# Substitutions in a minibinder against an Rrf2 family regulator

The target was a bacterial Rrf2 family transcriptional regulator.

Target sequence: MKLSTKGKYGLIAMTDLGKSYIRDNEEYIPLGSIANNRNISEAYLERLIAKLKRAGFVKTQRGALGGYCLAVSPNNITVSELLAILEGPLDVCGCGDNKSESCDTFDSCVSRVIGDEIAEKIREVIDHMTLDDLIKKQEVLEKRRNDGE

Starting binder sequence: SEELFREILELLGEIMSRESFARMIAEAGRELPPEAAALVRRIGAEVLARSEFRRVSPAEKKALKQQVFPLADRAYRENGEAVGDFFAEFAAAD

Structure prediction before any mutation:
């Protein structure tokens, strides 16, 4: 499985909001700082975050000191939930969810069997991985980079 | 408009590798409404044939991305979410 650009930047934005949530006593931050630091369109990032806000994971505050903050603690948000919103249903083989429209031999396809097994293993991992886990893993990687790795 | 698509695609041709650009054109039929997909394929083929796809410095790439981002947002407003997101996503890719 390869994350799309929206999955990648949606997760990056959520880890940035999660770091602010933990470190800055749930302070709101503007998306412009995230977009500039990550060199992506703020309008595009805002549209990604809007999906997560509609799902209840992000809250906003208007005004000069407003911005975006997590609505739920990072340890209560699974990667599975985030990717479902950002990527939609997991699709390893590219056959889609509607088997009859994409392949006449869908039920007996060997590639479909392998794809389903891989998808199930991926679901098992991401169902138990939290945004807090991602933040901690990212911090370890950043420390290695700063230490010359 | 056709002018907007051309401006975006020419800038993307300066940001992206030849391989990635060709892949973008190939994905247009799956990702975009028919009229938008046709424009991307036609103009994209012209850009693919004419562009050098030389590597640019990180600073040059950042500057080019800053030119693309407002155009992609305009494409969103004028042509819809699918078109705007298509361009923004390819502009954001490394």

All structures and binding outcomes here were computed, so they are plausible estimates rather than measurements.

## Step 1: F69M+D85N+E89D

The binder with F69M+D85N+E89D was predicted to underperform the starting design, which remained the incumbent. Originally, binder F69 lay against the target's N39, I40 and S41 loop, D85 formed a salt bridge with target R47, and E89 hydrogen-bonded to target Y44. The substitutions removed a ring, a charge and some reach, respectively, but the variant could not be placed reliably, leaving the cause open.

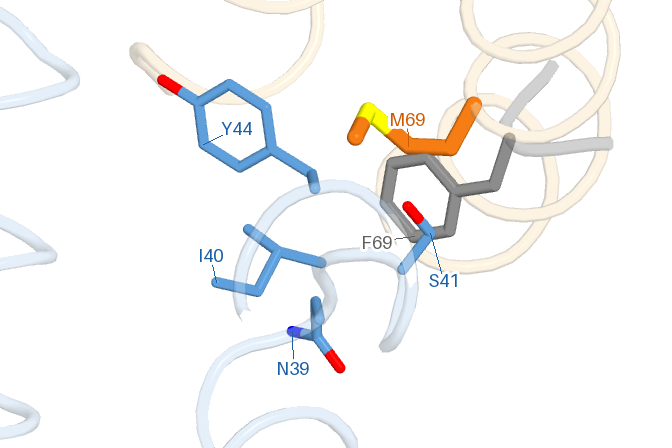
F69M with target N39, I40, S41 and Y44, showing the old side chain in gray, the new in orange and the target's residues in blue. In every panel, a dashed line is a polar contact in that particular model; a bond that most other predictions lack is treated as absent in the text.

## Step 2: A72I

With A72I, binding was expected to increase greatly, and this variant became the incumbent. In the binder's fourth helix, A72 had made no steady target contact, whereas I72 grazed target S41. Binder Y76 also gained packing on target A43, and binder E81 a salt bridge with target R47. Because the direct contact was so light, the larger side chain may have helped by adjusting how the helices sat.

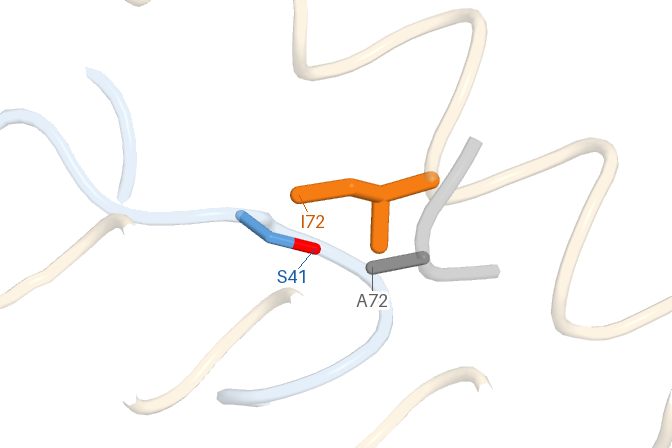
A72I beside target S41.

## Step 3: K65G

Given K65G, the binder was predicted to bind less well than the incumbent. K65, in the fourth helix, had rested against target N39, which glycine hardly reached. New contacts elsewhere, including a hydrogen bond from binder D73 to target S41, apparently did not compensate. Lost packing or glycine's weak preference for helices could explain the cost.

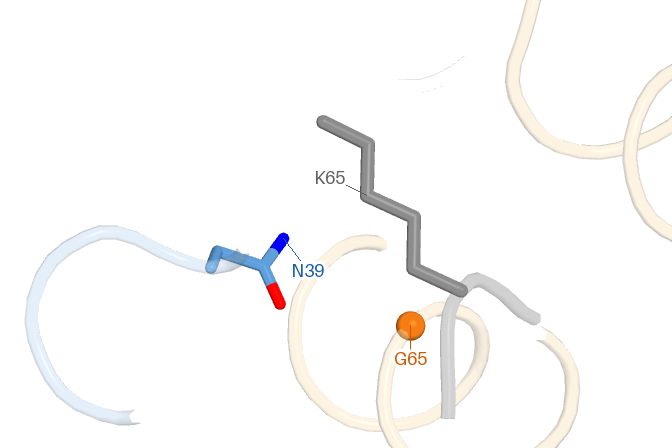
K65G beside target N39.

## Step 4: K65Q+F69S+D85V

The binder with K65Q+F69S+D85V fell far below the incumbent in predicted binding. Q65 and S69 only brushed the target loop that their predecessors had packed against. V85 still touched target R47 but could not form the salt bridge, and binder E89 lost its own bridge to target K6. Thinner packing and lost charge pairing may both have contributed.

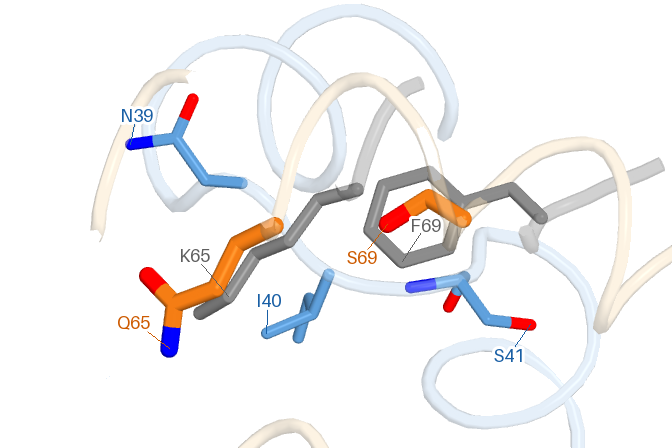
F69S and K65Q with target N39, I40 and S41.

## Step 5: F69L+E81R

With F69L+E81R, binding was expected to decrease sharply. L69 touched the same target loop residues as F69. In the binder's fifth helix, R81 replaced a salt bridge with a positive charge close to the positive target R47, and binder Y76 lost its packing on that arginine. Repulsion was a plausible cause, although E81R was not tested alone.

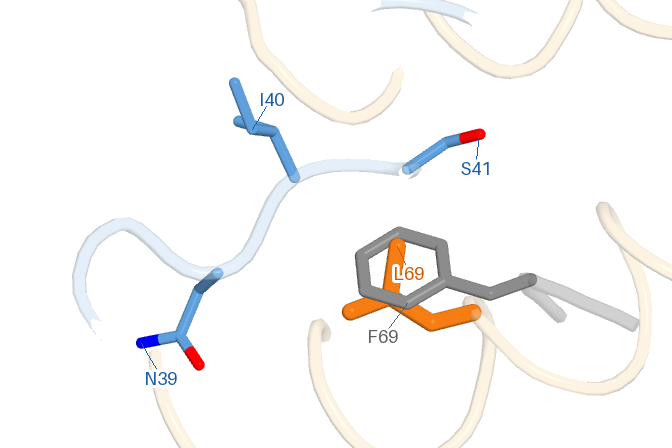
F69L with target N39, I40 and S41.

## Step 6: Y76Q+D94Q

Given Y76Q+D94Q, the binder was predicted to bind far worse. Binder Y76 had packed against target A43 and R47, while the terminal D94 had only skimmed target K8. Glutamine lacks the broad ring that suits lying along an arginine, but no dependable complex emerged to show what either substitution did.

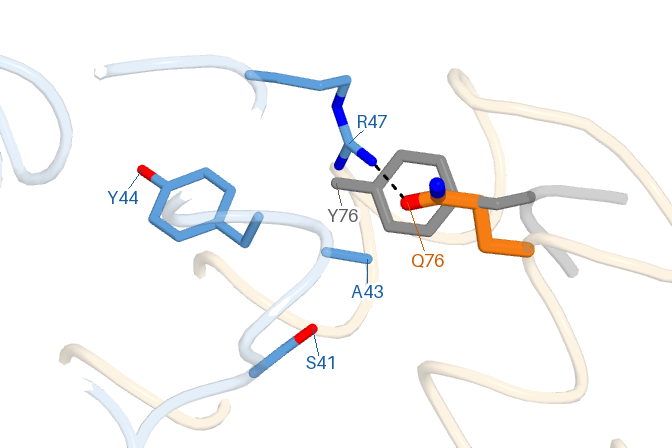
Y76Q with target S41, A43, Y44 and R47.

## Step 7: K65L

The binder with K65L was predicted to underperform the incumbent. Leucine made only marginal contact with target N39, and binder A92 lost its backbone hydrogen bond to target Y9. Since leucine favors helices and glycine does not, their shared loss of packing on target N39 was the simpler explanation for both results.

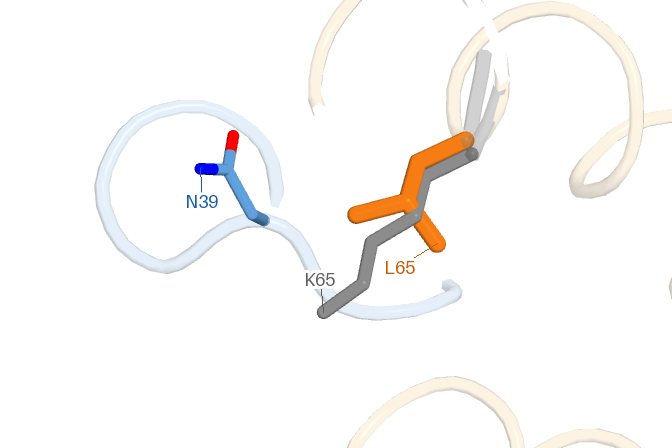
K65L beside target N39.

## Step 8: K65E+Q66D+E89M

With K65E+Q66D+E89M, expected binding dropped steeply. Two acidic side chains entered positions that had faced target N39. Methionine, meanwhile, could reproduce neither the salt bridge from binder E89 to target K6 nor its hydrogen bond to target Y44. The variant's placement was too uncertain to distinguish these possible costs.

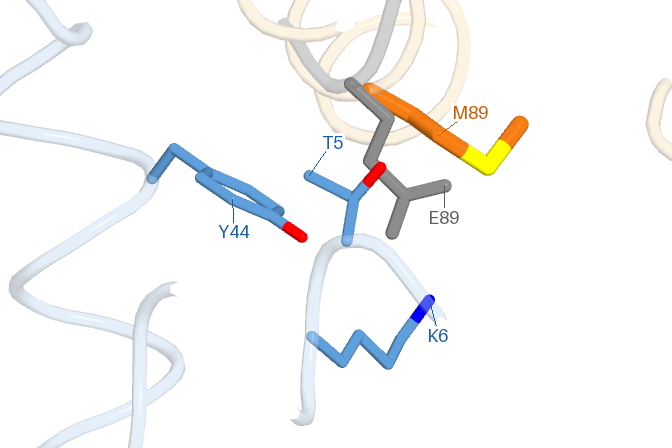
E89M with target T5, K6 and Y44, with the variant superimposed on the earlier design's pose.

## Step 9: E89R+A92I

Given E89R+A92I, the binder was predicted to bind much more weakly. Both positions lay in the fifth helix, where E89 had paired with target K6 and A92 had contacted target Y9. Arginine might have repelled that lysine, and branched isoleucine might have fitted poorly, but there was no trustworthy arrangement to support either idea.

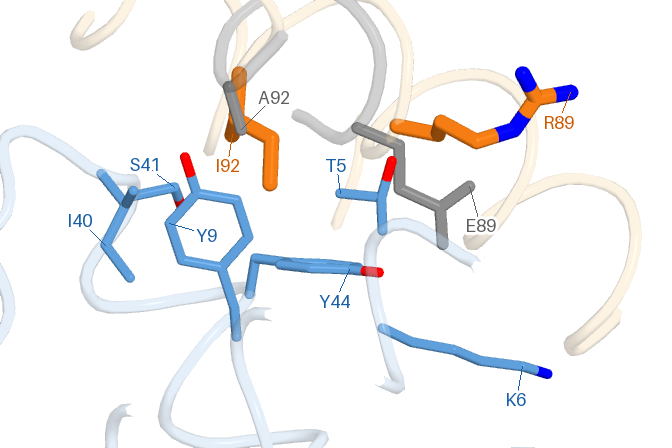
A92I and E89R with target T5, K6, Y9, I40, S41 and Y44.

## Step 10: F21L+F69N+E81D

The binder with F21L+F69N+E81D was predicted to outbind the incumbent, and all three substitutions were carried forward alongside A72I. Where F69 had only packed, N69 hydrogen-bonded to the backbone of target N39 and S41 while still resting against I40 and S41. Loops often expose backbone groups that a small amide can satisfy.

Binder D81 kept the salt bridge to target R47, and L21, in the second helix, made no steady target contact, just as F21 had made none. Binder D73 gained a hydrogen bond to target S41, while E89 lost its bridge to target K6. The new loop bonds offered an attractive explanation, but no substitution was isolated.

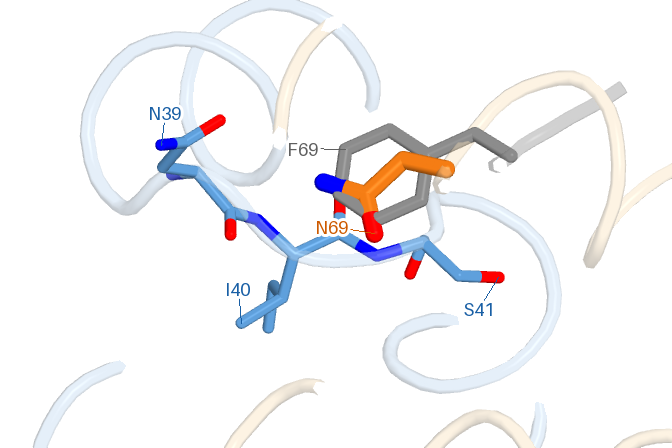
F69N with target N39, I40 and S41.

## Step 11: A22E

With A22E, binding was expected to stay about level, and the incumbent was retained. Neither alanine nor glutamate at this second-helix position made steady contact with the target, which probably explained why the added charge mattered little.

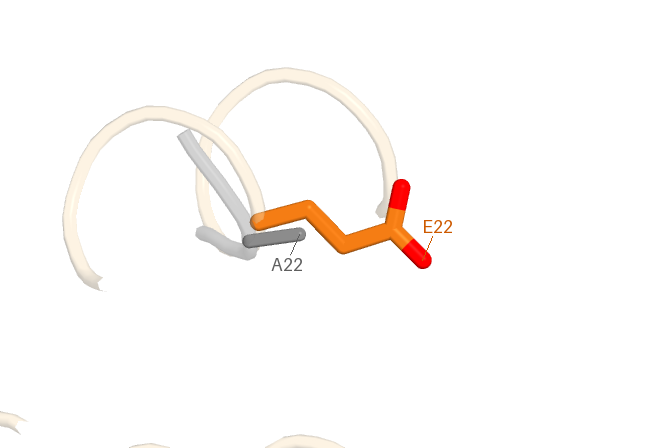
A22E, with no target residue near enough to draw.

## Step 12: K62L+N69L+I72M

Given K62L+N69L+I72M, the binder was predicted to bind far worse. All three new side chains packed against the target loop, but the hydrogen bonds made by binder K62 and N69 disappeared. Binder D73 also lost its bonds to target S41 and the E42 backbone. Nonpolar contact seemed a poor replacement for this polar network.

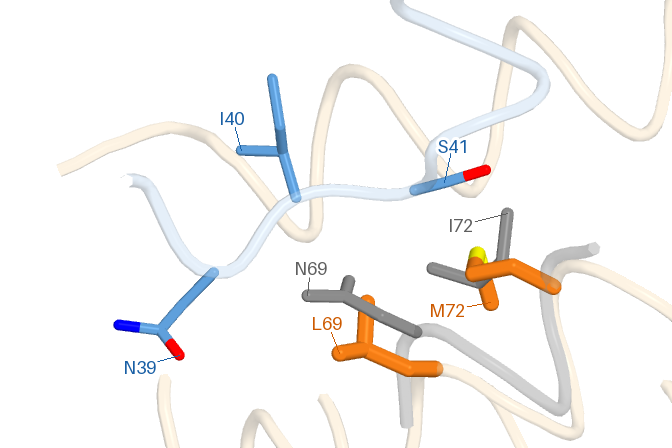
N69L and I72M with target N39, I40 and S41.

## Step 13: K62S+N69L+A88I

The binder with K62S+N69L+A88I trailed the incumbent widely in computed binding. N69L again removed the amide that bonded to the target loop, and A88I added bulk where alanine had sat against target Y44. Crowding was possible, though no reliable bound structure was available to show it.

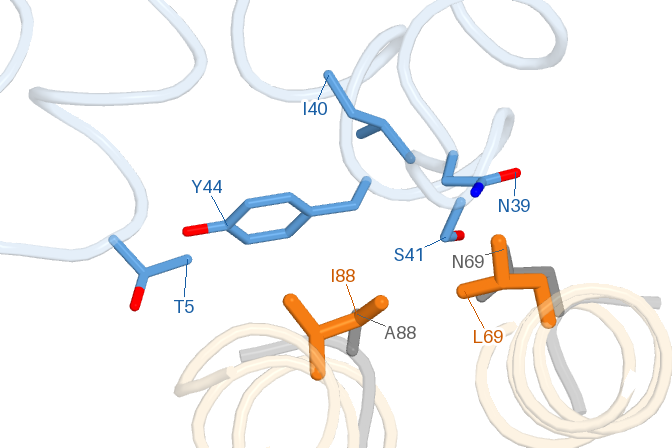
N69L and A88I with target T5, N39, I40, S41 and Y44.

## Step 14: N69F+D73E+A88H

With N69F+D73E+A88H, binding was expected to decrease greatly. Binder D73 had hydrogen-bonded to target S41 and the backbone of E42 and A43, a geometry that the longer glutamate might not preserve. The variant also gave up the binder's N69 amide and enlarged position 88. Its position on the target was unresolved, so the contacts could not explain the loss.

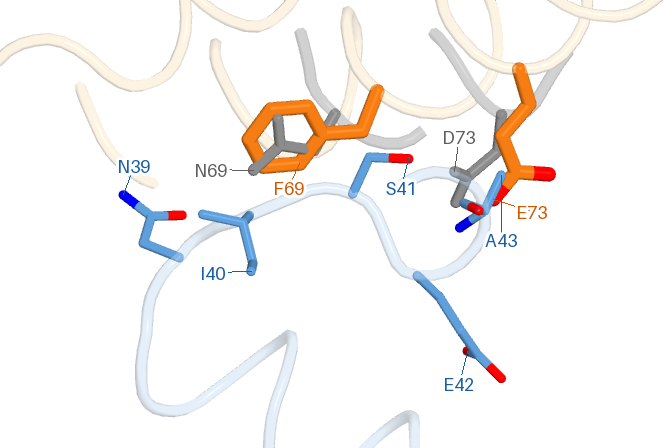
N69F and D73E with target N39, I40, S41, E42 and A43.

## Step 15: D73S

Given D73S alone, the binder was predicted to bind far worse. Serine only grazed target S41 and A43, keeping none of the aspartate's hydrogen bonds, and binder I72 lost its packing on target S41. Target E42 and A43 begin a helix, where exposed backbone NH groups welcome a negative charge. Aspartate probably capped this helix end, a role for which serine lacked the reach and charge.

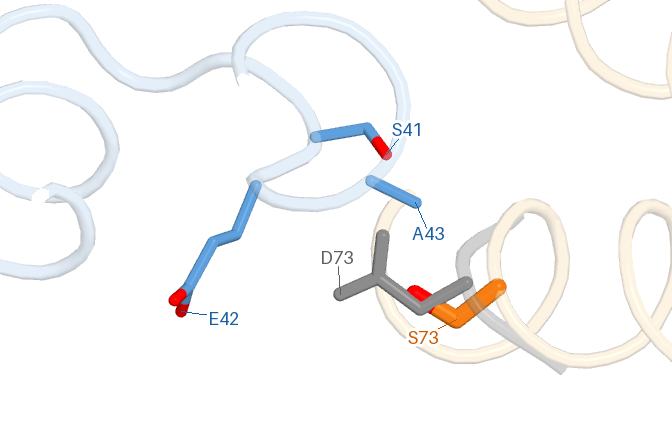
D73S with target S41, E42 and A43.

## Step 16: K65G+A92L

The binder with K65G+A92L was predicted to outbind the incumbent and replaced it. A92 had packed only on target Y9, whereas L92 reached target T5, Y9, I40 and Y44, a largely nonpolar patch suited to leucine. G65 again hardly touched target N39, and a backbone hydrogen bond to that residue passed from binder K62 to K61. The setback with K65G in step 3 hinted that leucine supplied the gain, but the background had changed and A92L was never tested alone.

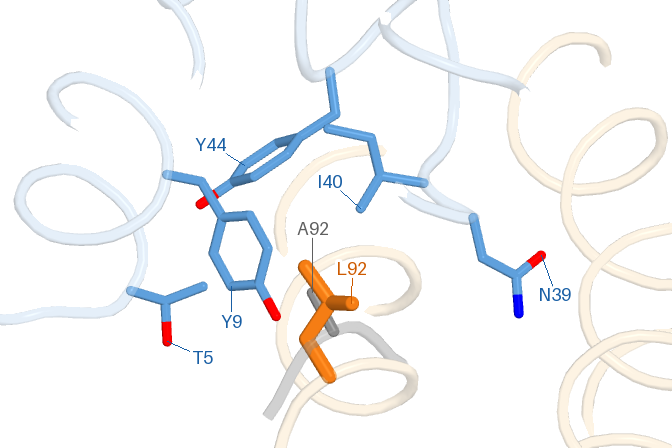
A92L with target T5, Y9, N39, I40 and Y44.

## Step 17: K62T+G65S+N69Q

With K62T+G65S+N69Q, expected binding fell far below the incumbent's. Binder Q69 bonded to the backbone of target S41 but lost the hydrogen bonds that asparagine had made to target N39, and binder K61 lost its bond there too. T62 touched the target only lightly, and S65 had no steady contact. Glutamine may have been too long, although the other substitutions could have contributed.

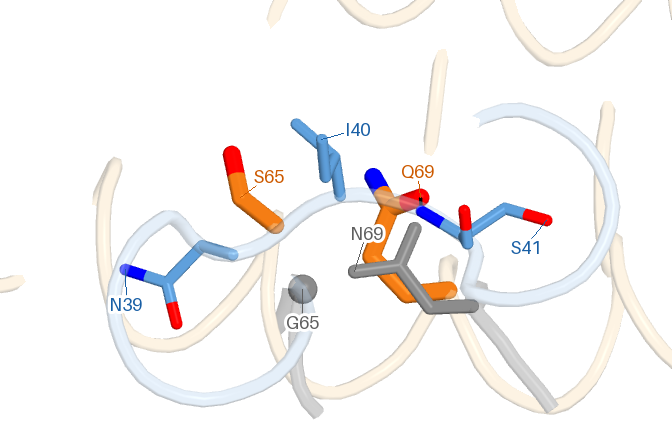
N69Q and G65S with target N39, I40 and S41.

## What this target wants from a binder

The best design came from step 16 and carried F21L+K65G+F69N+A72I+E81D+A92L. It was predicted to bind far better than the start, with a confidently modelled interface.

Final binder sequence: SEELFREILELLGEIMSRESLARMIAEAGRELPPEAAALVRRIGAEVLARSEFRRVSPAEKKALGQQVNPLIDRAYRENGDAVGDFFAEFALAD

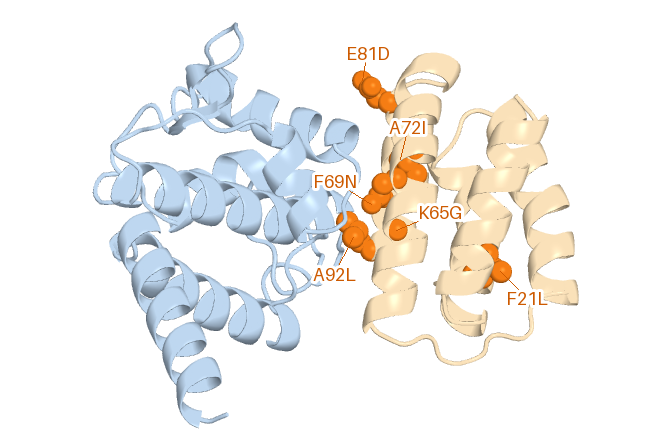
The final complex, with the target in pale blue, the binder in pale orange and side chains that differ from the start as orange spheres.

On the binder's fourth helix, the predictions favored short polar side chains able to bond to the target's backbone: asparagine at 69 for the loop around N39, and aspartate at 73 for S41 and the following helix end. They also favored isoleucine at 72 beside target S41, with tyrosine retained at 76 against target A43, Y44 and R47. Single substitutions supported the choices at 72 and 73, while those at 69 and 76 rested on combined changes.

On the fifth helix, where all the evidence came from combinations, the favored pattern was acidic residues at 81 and 85 for target R47, and glutamate at 89 for target K6 and Y44. A small alanine at 88 sat against target Y44, and leucine at 92 covered the target's T5, Y9, I40 and Y44 patch.

The predictions argued against placing positive charges opposite target R47 or K6, trading loop hydrogen bonds for nonpolar packing, changing side-chain length at binder positions 69 or 73, and adding bulk at 88. Glycine at binder position 65 was carried into the best design, but on its own it had lowered predicted binding.